Nanobody variants against an enamine/imine deaminase

The nanobody covered a helical stretch of an enamine/imine deaminase from Pseudomonadota, along with the loop after it and parts of the neighboring strands. This surface mixed aromatic and aliphatic side chains with polar and charged ones.

Target sequence: MKPETIHPEGWAPALGYSNGMLMPDGTLHIGGQIGWDKDKNFVEGGFIAQMEQALANIAEIVRAAGGDVTDVGRLTWFVKDKAEYLAHQREVGQAYRRVFGKHFPAMSMLIVQDLVEDDALIEIEATAFIAPST

Starting nanobody: EVQLVESGGGLVQPGGSLRLSCAASGFEVMFDKMSWVRQAPGKGLEWIGRIYVFGFLKYNPSLKSLVTISRDNSKNTLYLQMNSLRAEDTATYYCARNDDNVIADLGGFDIWGQGTTVTVSS

This is the structural model for those sequences.
């Protein structure tokens, strides 16, 4: 069996990558999501707004694969400005809650010097498990 | 009503261990920045450490080898494990919720517990 490309309906073309790859064993590899919407327009509101949008993009990809946010097993966070994360903890917590609720997968958070997209403040990649049908 | 209630204090022998609890109500600790702070008799406040929303921990360097902060999100409870206790660790121990936009170790707490007293004595 071959991997299946996962691309939420109505999203702009990925142009050289996949938003998700669903493996035959149920592993869903979710490409790094930044704070832009389905049309590749960055949301207004800075770090917290981009964080929430990136998480929402992951949720849409998981949903398109037949899953839910509780199927996400790992998040890896790439953040340009550590101070934004450390200084806005209540807003970070509430934005996270709105998308992932009380589901906290395995996580790594790394501070990076830059992201490829000029306006990106954060990028989040994920791995999920979608139980295969028998 | 937002509240923090510390427990687990008491008398402990030098070299002993103790785990303090901080039960929260009115908000969920998993979505906030939380700290432990202590005050020895006749002394000022000393910051012990902080846990961030995704579990990143920052400790006072002078206390780092003696303490471990953890959180049980299902019980909405913060913990302070203390080991190898000495007489100078005698203090009232507080948990506190940090305000947003304040990075200072001892600044910007909007909710405090009543504290629990630890006495380290032979």
């Amino acid at each position: 069996m071959k991997p299946e490309t996962i691309h939420p309906e109505g999203w702009a073309p990925a142009l050289g990558y996949s938003n998700g790859m669903l493996m035959p064993d149920g592993t869903l590899h979710i490409g790094g999501q930044i704070g832009w919407d389905k049309d590749k327009n960055f949301v207004e509101g800075g770090f917290i707004a981009q964080m929430e949008q990136a998480l929402a993009n992951i949720a849409e990809i998981v949903r398109a694969a037949g899953g839910d946010v509780t199927d996400v097993g790992r998040l890896t966070w790439f953040v340009k400005d550590k101070a934004e994360y450390l200084a806005h903890q209540r807003e970070v917590g509430q934005a996270y809650r709105r998308v992932f609720g009380k589901h906290f997968p395995a996580m790594s958070m790394l501070i990076v010097q830059d992201l490829v997209e000029d306006d990106a403040l954060i990028e989040i990649e994920a791995t999920a498990f979608i139980a295969p049908s028998t | 009503e937002v509240q923090l209630v510390e427990s687990g204090g008491g008398l402990v022998q030098p070299g002993g261990s103790l785990r303090l609890s901080c039960a929260a109500s009115g908000f969920e600790v998993m979505f906030d920045k939380m700290s432990w702070v202590r005050q020895a008799p006749g002394k000022g406040l000393e910051w012990i450490g902080r846990i961030y929303v995704f579990g990143f921990l920052k400790y006072n360097p002078s206390l780092k080898s003696l303490v471990t902060i953890s959180r049980d999100n299902s019980k909405n409870t913060l913990y302070l494990q203390m080991n190898s206790l000495r007489a100078e660790d005698t203090a009232t121990y507080y948990c506190a919720r940090n305000d947003d936009n304040v990075i200072a170790d001892l600044g910007g707490f909007d909710i405090w517990g009543q504290g629990t007293t630890v006495t380290v004595s032979s």

All structures were computed, and every effect on binding was a prediction drawn from them, with nothing measured. Residues were numbered sequentially along each chain, without an antibody numbering scheme. Each design was made by mutating the parent, the best nanobody up to that point.

Design 1 carried I103->L in CDR3, which was predicted to leave binding about the same. Isoleucine had rested against target A87, and leucine reached target L86 as well. The wider nonpolar contact brought no clear benefit, and the starting nanobody remained the parent.

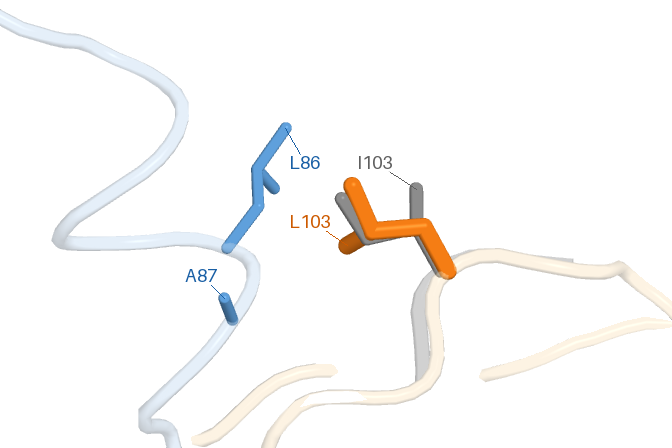
I103->L beside target L86 and A87, with the old side chain in gray, the new one in orange and target residues in blue. Only one of the repeated predictions is pictured each time, with dashes for its possible hydrogen bonds; the description keeps to bonds found in a majority of the models.

With F54->P and D100->Y in design 2, recognition of the target was expected to deteriorate. The binder's F54, in CDR2, had occupied a hydrophobic pocket formed by target W77, Y85, V92, Y96, F104, M107 and M109. Its D100, in CDR3, had hydrogen-bonded to the backbone of target Q89 and R90. The variant could not be placed reliably, and either loss might have been responsible.

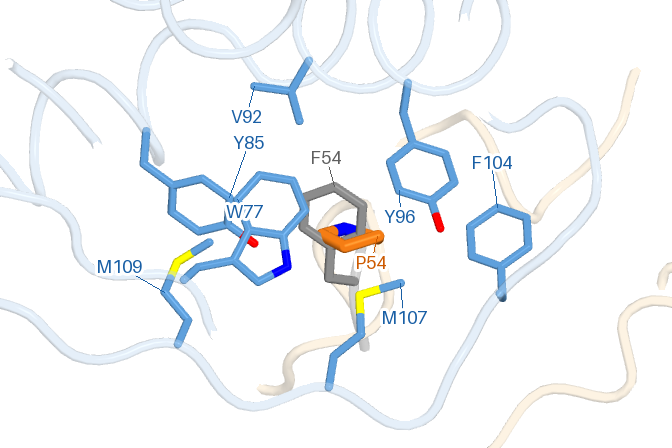
F54->P among target W77, Y85, Y96 and F104.

The predicted effect on affinity of F31->L and Y52->E, in design 3, was detrimental. In the parent, F31 of CDR1 lay against target G93, R97, K102 and F104, while Y52 of CDR2 covered target L86 and Q89. No dependable binding mode emerged, perhaps because leucine offered less surface or glutamate put a charge beside a nonpolar side chain.

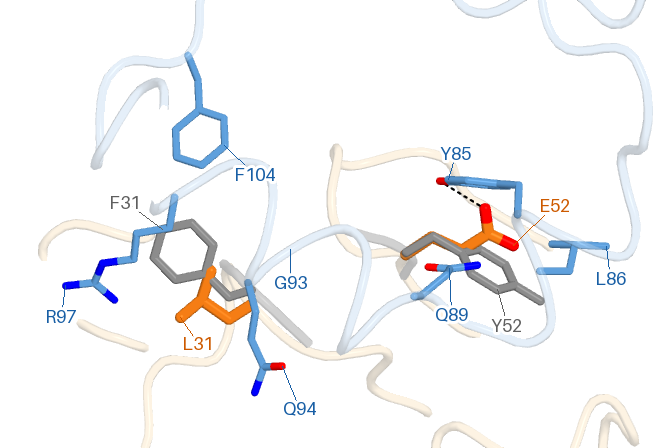
F31->L and Y52->E with target L86, Q89, R97 and F104.

Design 4 combined F31->S, F54->D and N101->P, which made predicted binding far worse. Small polar groups replaced both rings, and proline could not reproduce the hydrogen bond from binder N101 to target H88. Burying aspartate in the pocket was probably costly, though the modelled complex was too uncertain to show it.

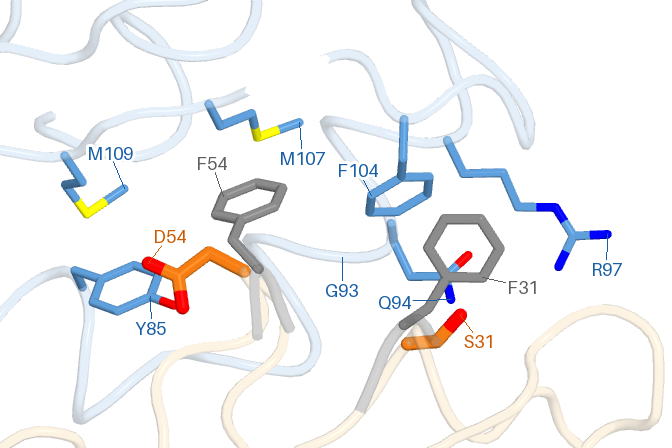
F54->D and F31->S laid onto the parent's pose, near target Y85, R97, F104 and M107.

When F31->T and N101->W were made in design 5, computed recognition declined. Threonine may have been too small to span the target surface from G93 to F104, or tryptophan too bulky beside target H88. Without a trustworthy structure, the cause stayed open.

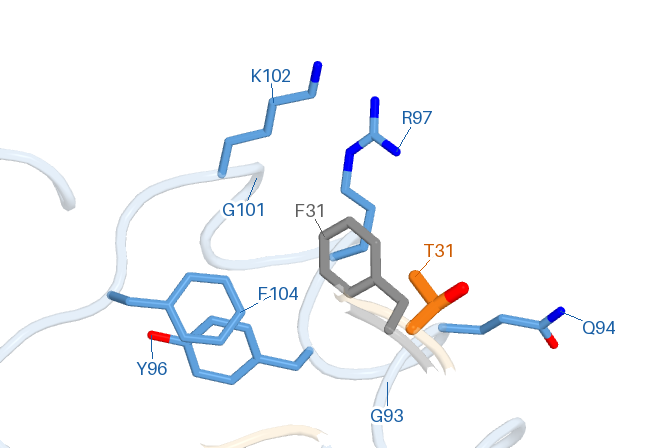
F31->T facing target G93, R97, K102 and F104.

Little effect on affinity was expected from E28->D and N101->E in design 6. The shorter acid at binder position 28 kept the salt bridge to target K102 but lost the one to target R97. Binder E101 gave up the hydrogen bond to target H88, while binder D100 gained contact with target Q89. The lost interactions seemed dispensable here, but the parent was retained.

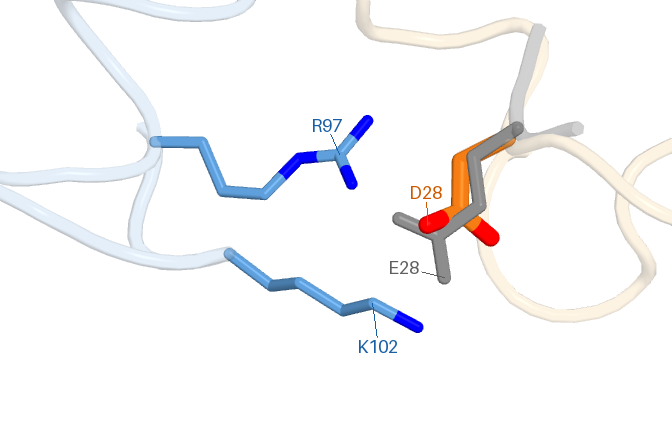
E28->D near target R97 and K102.

Design 7 paired F31->H with D100->W, which sharply weakened predicted binding and left the nanobody's placement uncertain. Histidine offered a smaller, more polar ring to the patch around target F104. Tryptophan lacked the compact carboxylate that probably suited the backbone of target Q89 and R90.

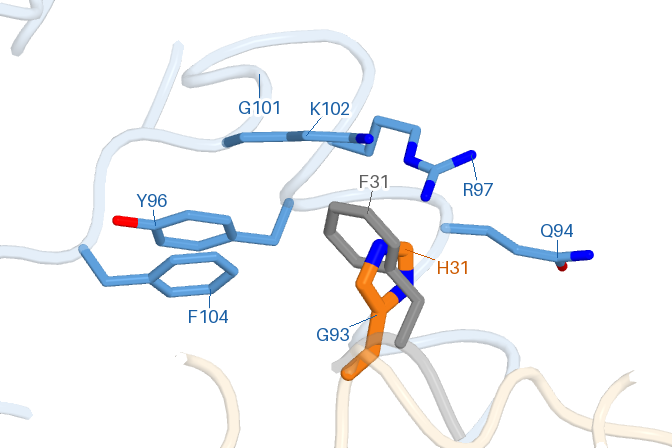
F31->H beside target G93, Y96, R97 and F104.

With D32->S and F54->R in design 8, recognition was predicted to deteriorate greatly. Serine could not keep the salt bridge to target R90, and arginine brought a charge to the position that had filled the hydrophobic pocket. Either could explain why no convincing complex was found.

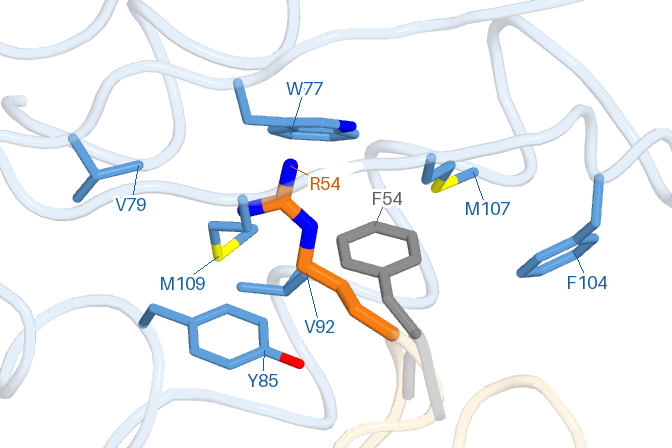
F54->R laid onto the parent's pose, among target W77, Y85, V92 and M107.

The computed effect on affinity of F31->W and D32->E, in design 9, was beneficial. Tryptophan reached target Y96 in place of K102, and the longer glutamate lay along target R90 while preserving the salt bridge. Binder D99 also paired with that arginine, although binder V53 and F54 lost contact with target G93 and M109, respectively. Closer engagement of the arginine may have helped, but the mutations were not tested separately. Both passed into the new parent.

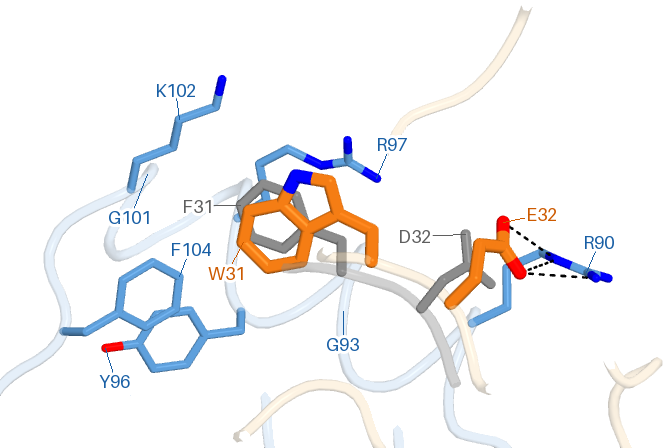
F31->W and D32->E with target R90, Y96, R97 and F104.

Design 10 introduced Y52->M and N98->Q, which worsened predicted binding. Methionine kept the tyrosine's partners and added target Y85, whereas glutamine lost the asparagine's marginal contact with target R90. Some packing was gained elsewhere, but binder W31 left target Y96, binder D99 lost its salt bridge, and binder D100 lost a hydrogen bond to the backbone of target E91. These losses apparently outweighed the gains.

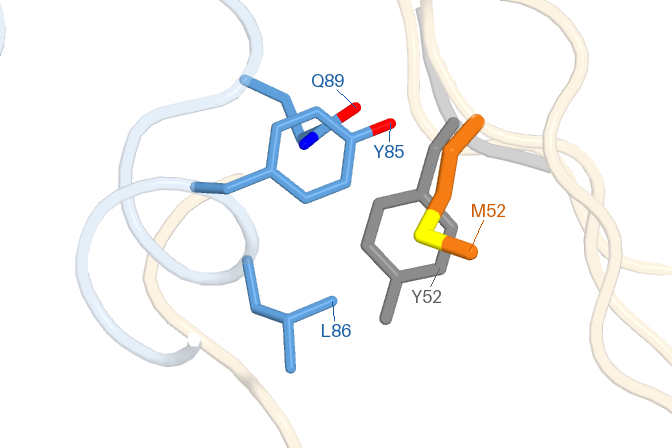
Y52->M against target Y85, L86 and Q89.

Once N101->G and I103->L were made in design 11, modelled recognition improved. Glycine dropped the hydrogen bond to target H88 but kept a backbone-to-backbone bond with target A87, and leucine spread over target A83, L86 and A87. Leucine alone had been neutral in the starting nanobody, so the gain may have depended on glycine or on the changed background. This design became the parent.

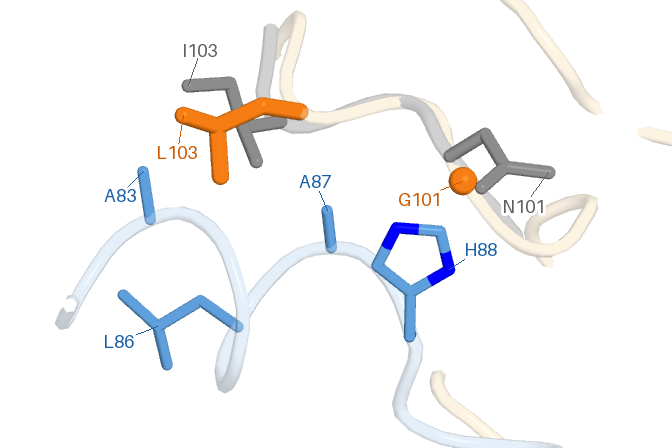
I103->L and N101->G along target A83, L86, A87 and H88.

The expected effect on affinity of W31->F, K33->A and F56->Y, in design 12, was favorable. The restored phenylalanine traded target Y96 for G101 and K102. Alanine still touched target Q89 without the lysine's hydrogen bonds to the backbone of target L86 and A87, and tyrosine stayed on target L86. Binder V53 and F54 regained target G93 and M109, while binder L103 lost target A83. No single mutation could be credited, and all were carried forward.

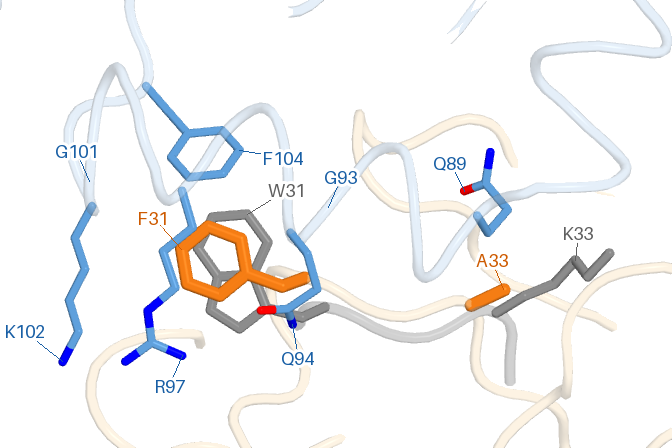
W31->F and K33->A with target Q89, G101, K102 and F104.

Design 13 carried V53->Y and R97->Q, which greatly worsened predicted binding and gave no reliable pose. Binder V53 had sat against target Q89 and G93, with its backbone hydrogen-bonded to the former, so tyrosine may have lacked room. Replacing the binder's R97 removed a like charge near target R90, but may also have disturbed CDR3.

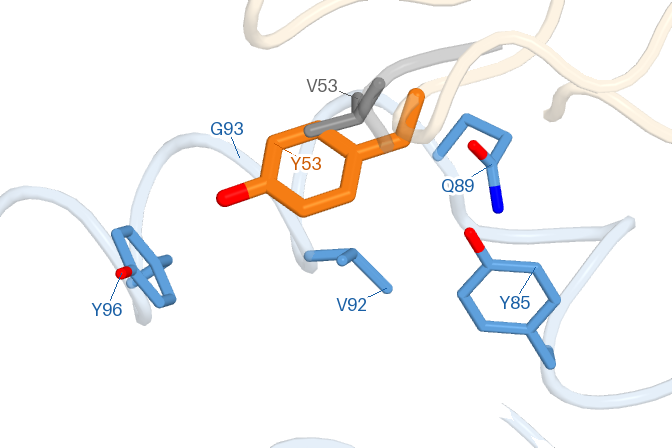
V53->Y near target Q89, V92 and G93.

With E32->H alone in design 14, recognition was expected to worsen. Histidine made no lasting contact where glutamate had paired with target R90. Binder N98 also lost its backbone hydrogen bond to that arginine, and binder L103 slipped off target A87. The acid therefore seemed to help seat CDR3 as well as supply a salt bridge.

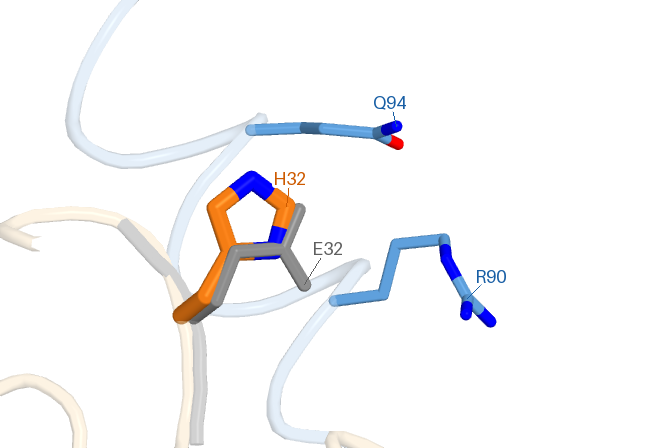
E32->H beside target R90 and Q94.

The predicted effect on affinity of Y56->H, in design 15, was beneficial. Tyrosine had leaned on target L86, whereas histidine only grazed target Y85 and M109, and binder L103 recovered target A83. These contacts did not clearly explain the gain. The histidine was kept in the new parent.

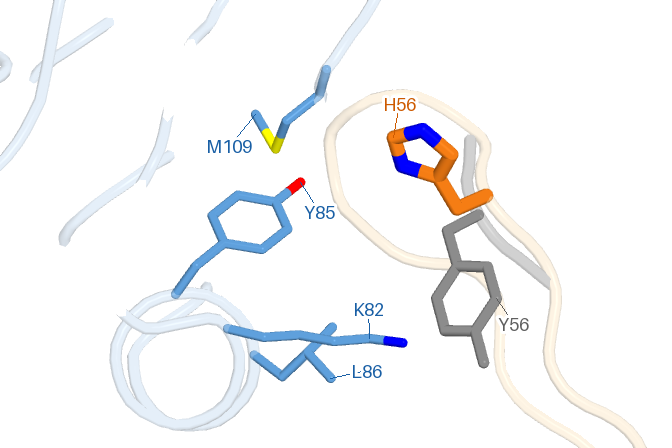
Y56->H near target K82, Y85, L86 and M109.

Design 16 combined D100->E and L103->I, which weakened predicted binding. Glutamate preserved the hydrogen bonds to the target backbone but now pressed against the like-charged target E91. Isoleucine fell short of target A83, although binder H56 settled onto target Y85. Repulsion, reduced helix coverage or both could have been the cause.

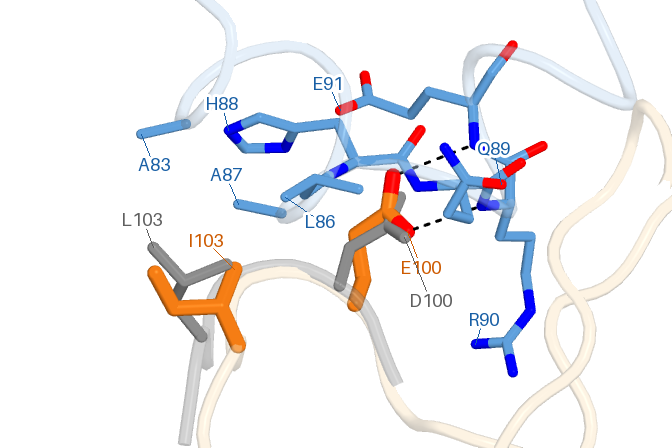
D100->E and L103->I with target A83, A87, R90 and E91.

When F54->N and L103->F were made in design 17, computed recognition fell steeply, and the binding mode became uncertain. Asparagine was probably too small and polar for the pocket, consistent with the other replacements of binder F54. The new phenylalanine might also have crowded target A83, L86 and A87.

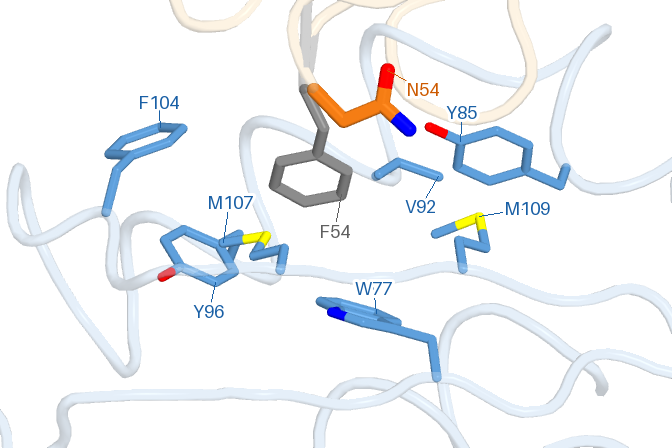
F54->N laid onto the parent's pose, among target W77, Y85, Y96 and F104.

The expected effect on affinity of Y52->N and H56->L, in design 18, was strongly detrimental. Binder H56 had made only glancing contact, so losing the tyrosine over target L86 and Q89 seemed a plausible cause. However, position 56 had mattered on its own before, and there was no credible pose to inspect.

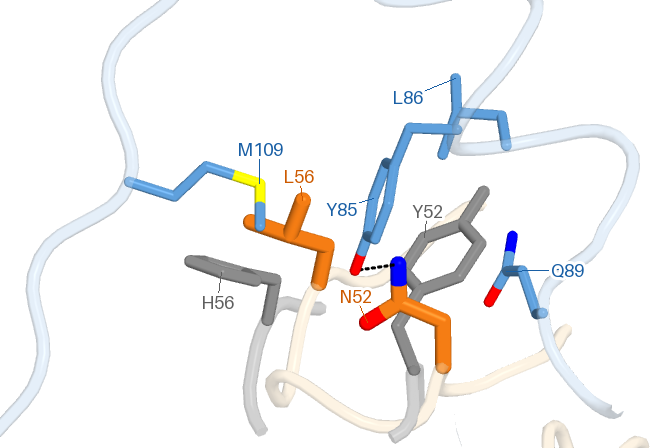
Y52->N and H56->L beside target Y85, L86, Q89 and M109.

Design 15 was the best overall, with a confidently modelled interface and far better predicted binding than the start. It differed from the starting nanobody by D32->E, K33->A, F56->H, N101->G and I103->L.

Final nanobody: EVQLVESGGGLVQPGGSLRLSCAASGFEVMFEAMSWVRQAPGKGLEWIGRIYVFGHLKYNPSLKSLVTISRDNSKNTLYLQMNSLRAEDTATYYCARNDDGVLADLGGFDIWGQGTTVTVSS

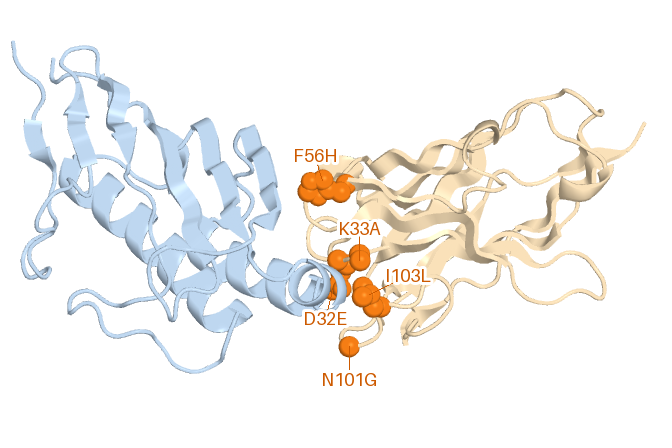
The whole final complex, with the target in pale blue, the binder in pale orange and side chains that differ from the start as orange spheres.

Overall, the predictions favored an aromatic core on the binder: F54 in the hydrophobic pocket, phenylalanine or tryptophan at 31 against target G93, R97 and F104, and Y52 over target L86 and Q89, with a compact V53 alongside. They also favored acids around target R90, supplied by binder E32, D99 and D110, and a short aspartate at 100 against the target backbone. At the binder's edges, the preferred combination was small residues at 33 and 101, histidine at 56 and leucine at 103. The changes to avoid, mostly inferred from combined mutations, were small or polar replacements for the core rings, extra bulk at 53 or 100, and loss of the acid at 32.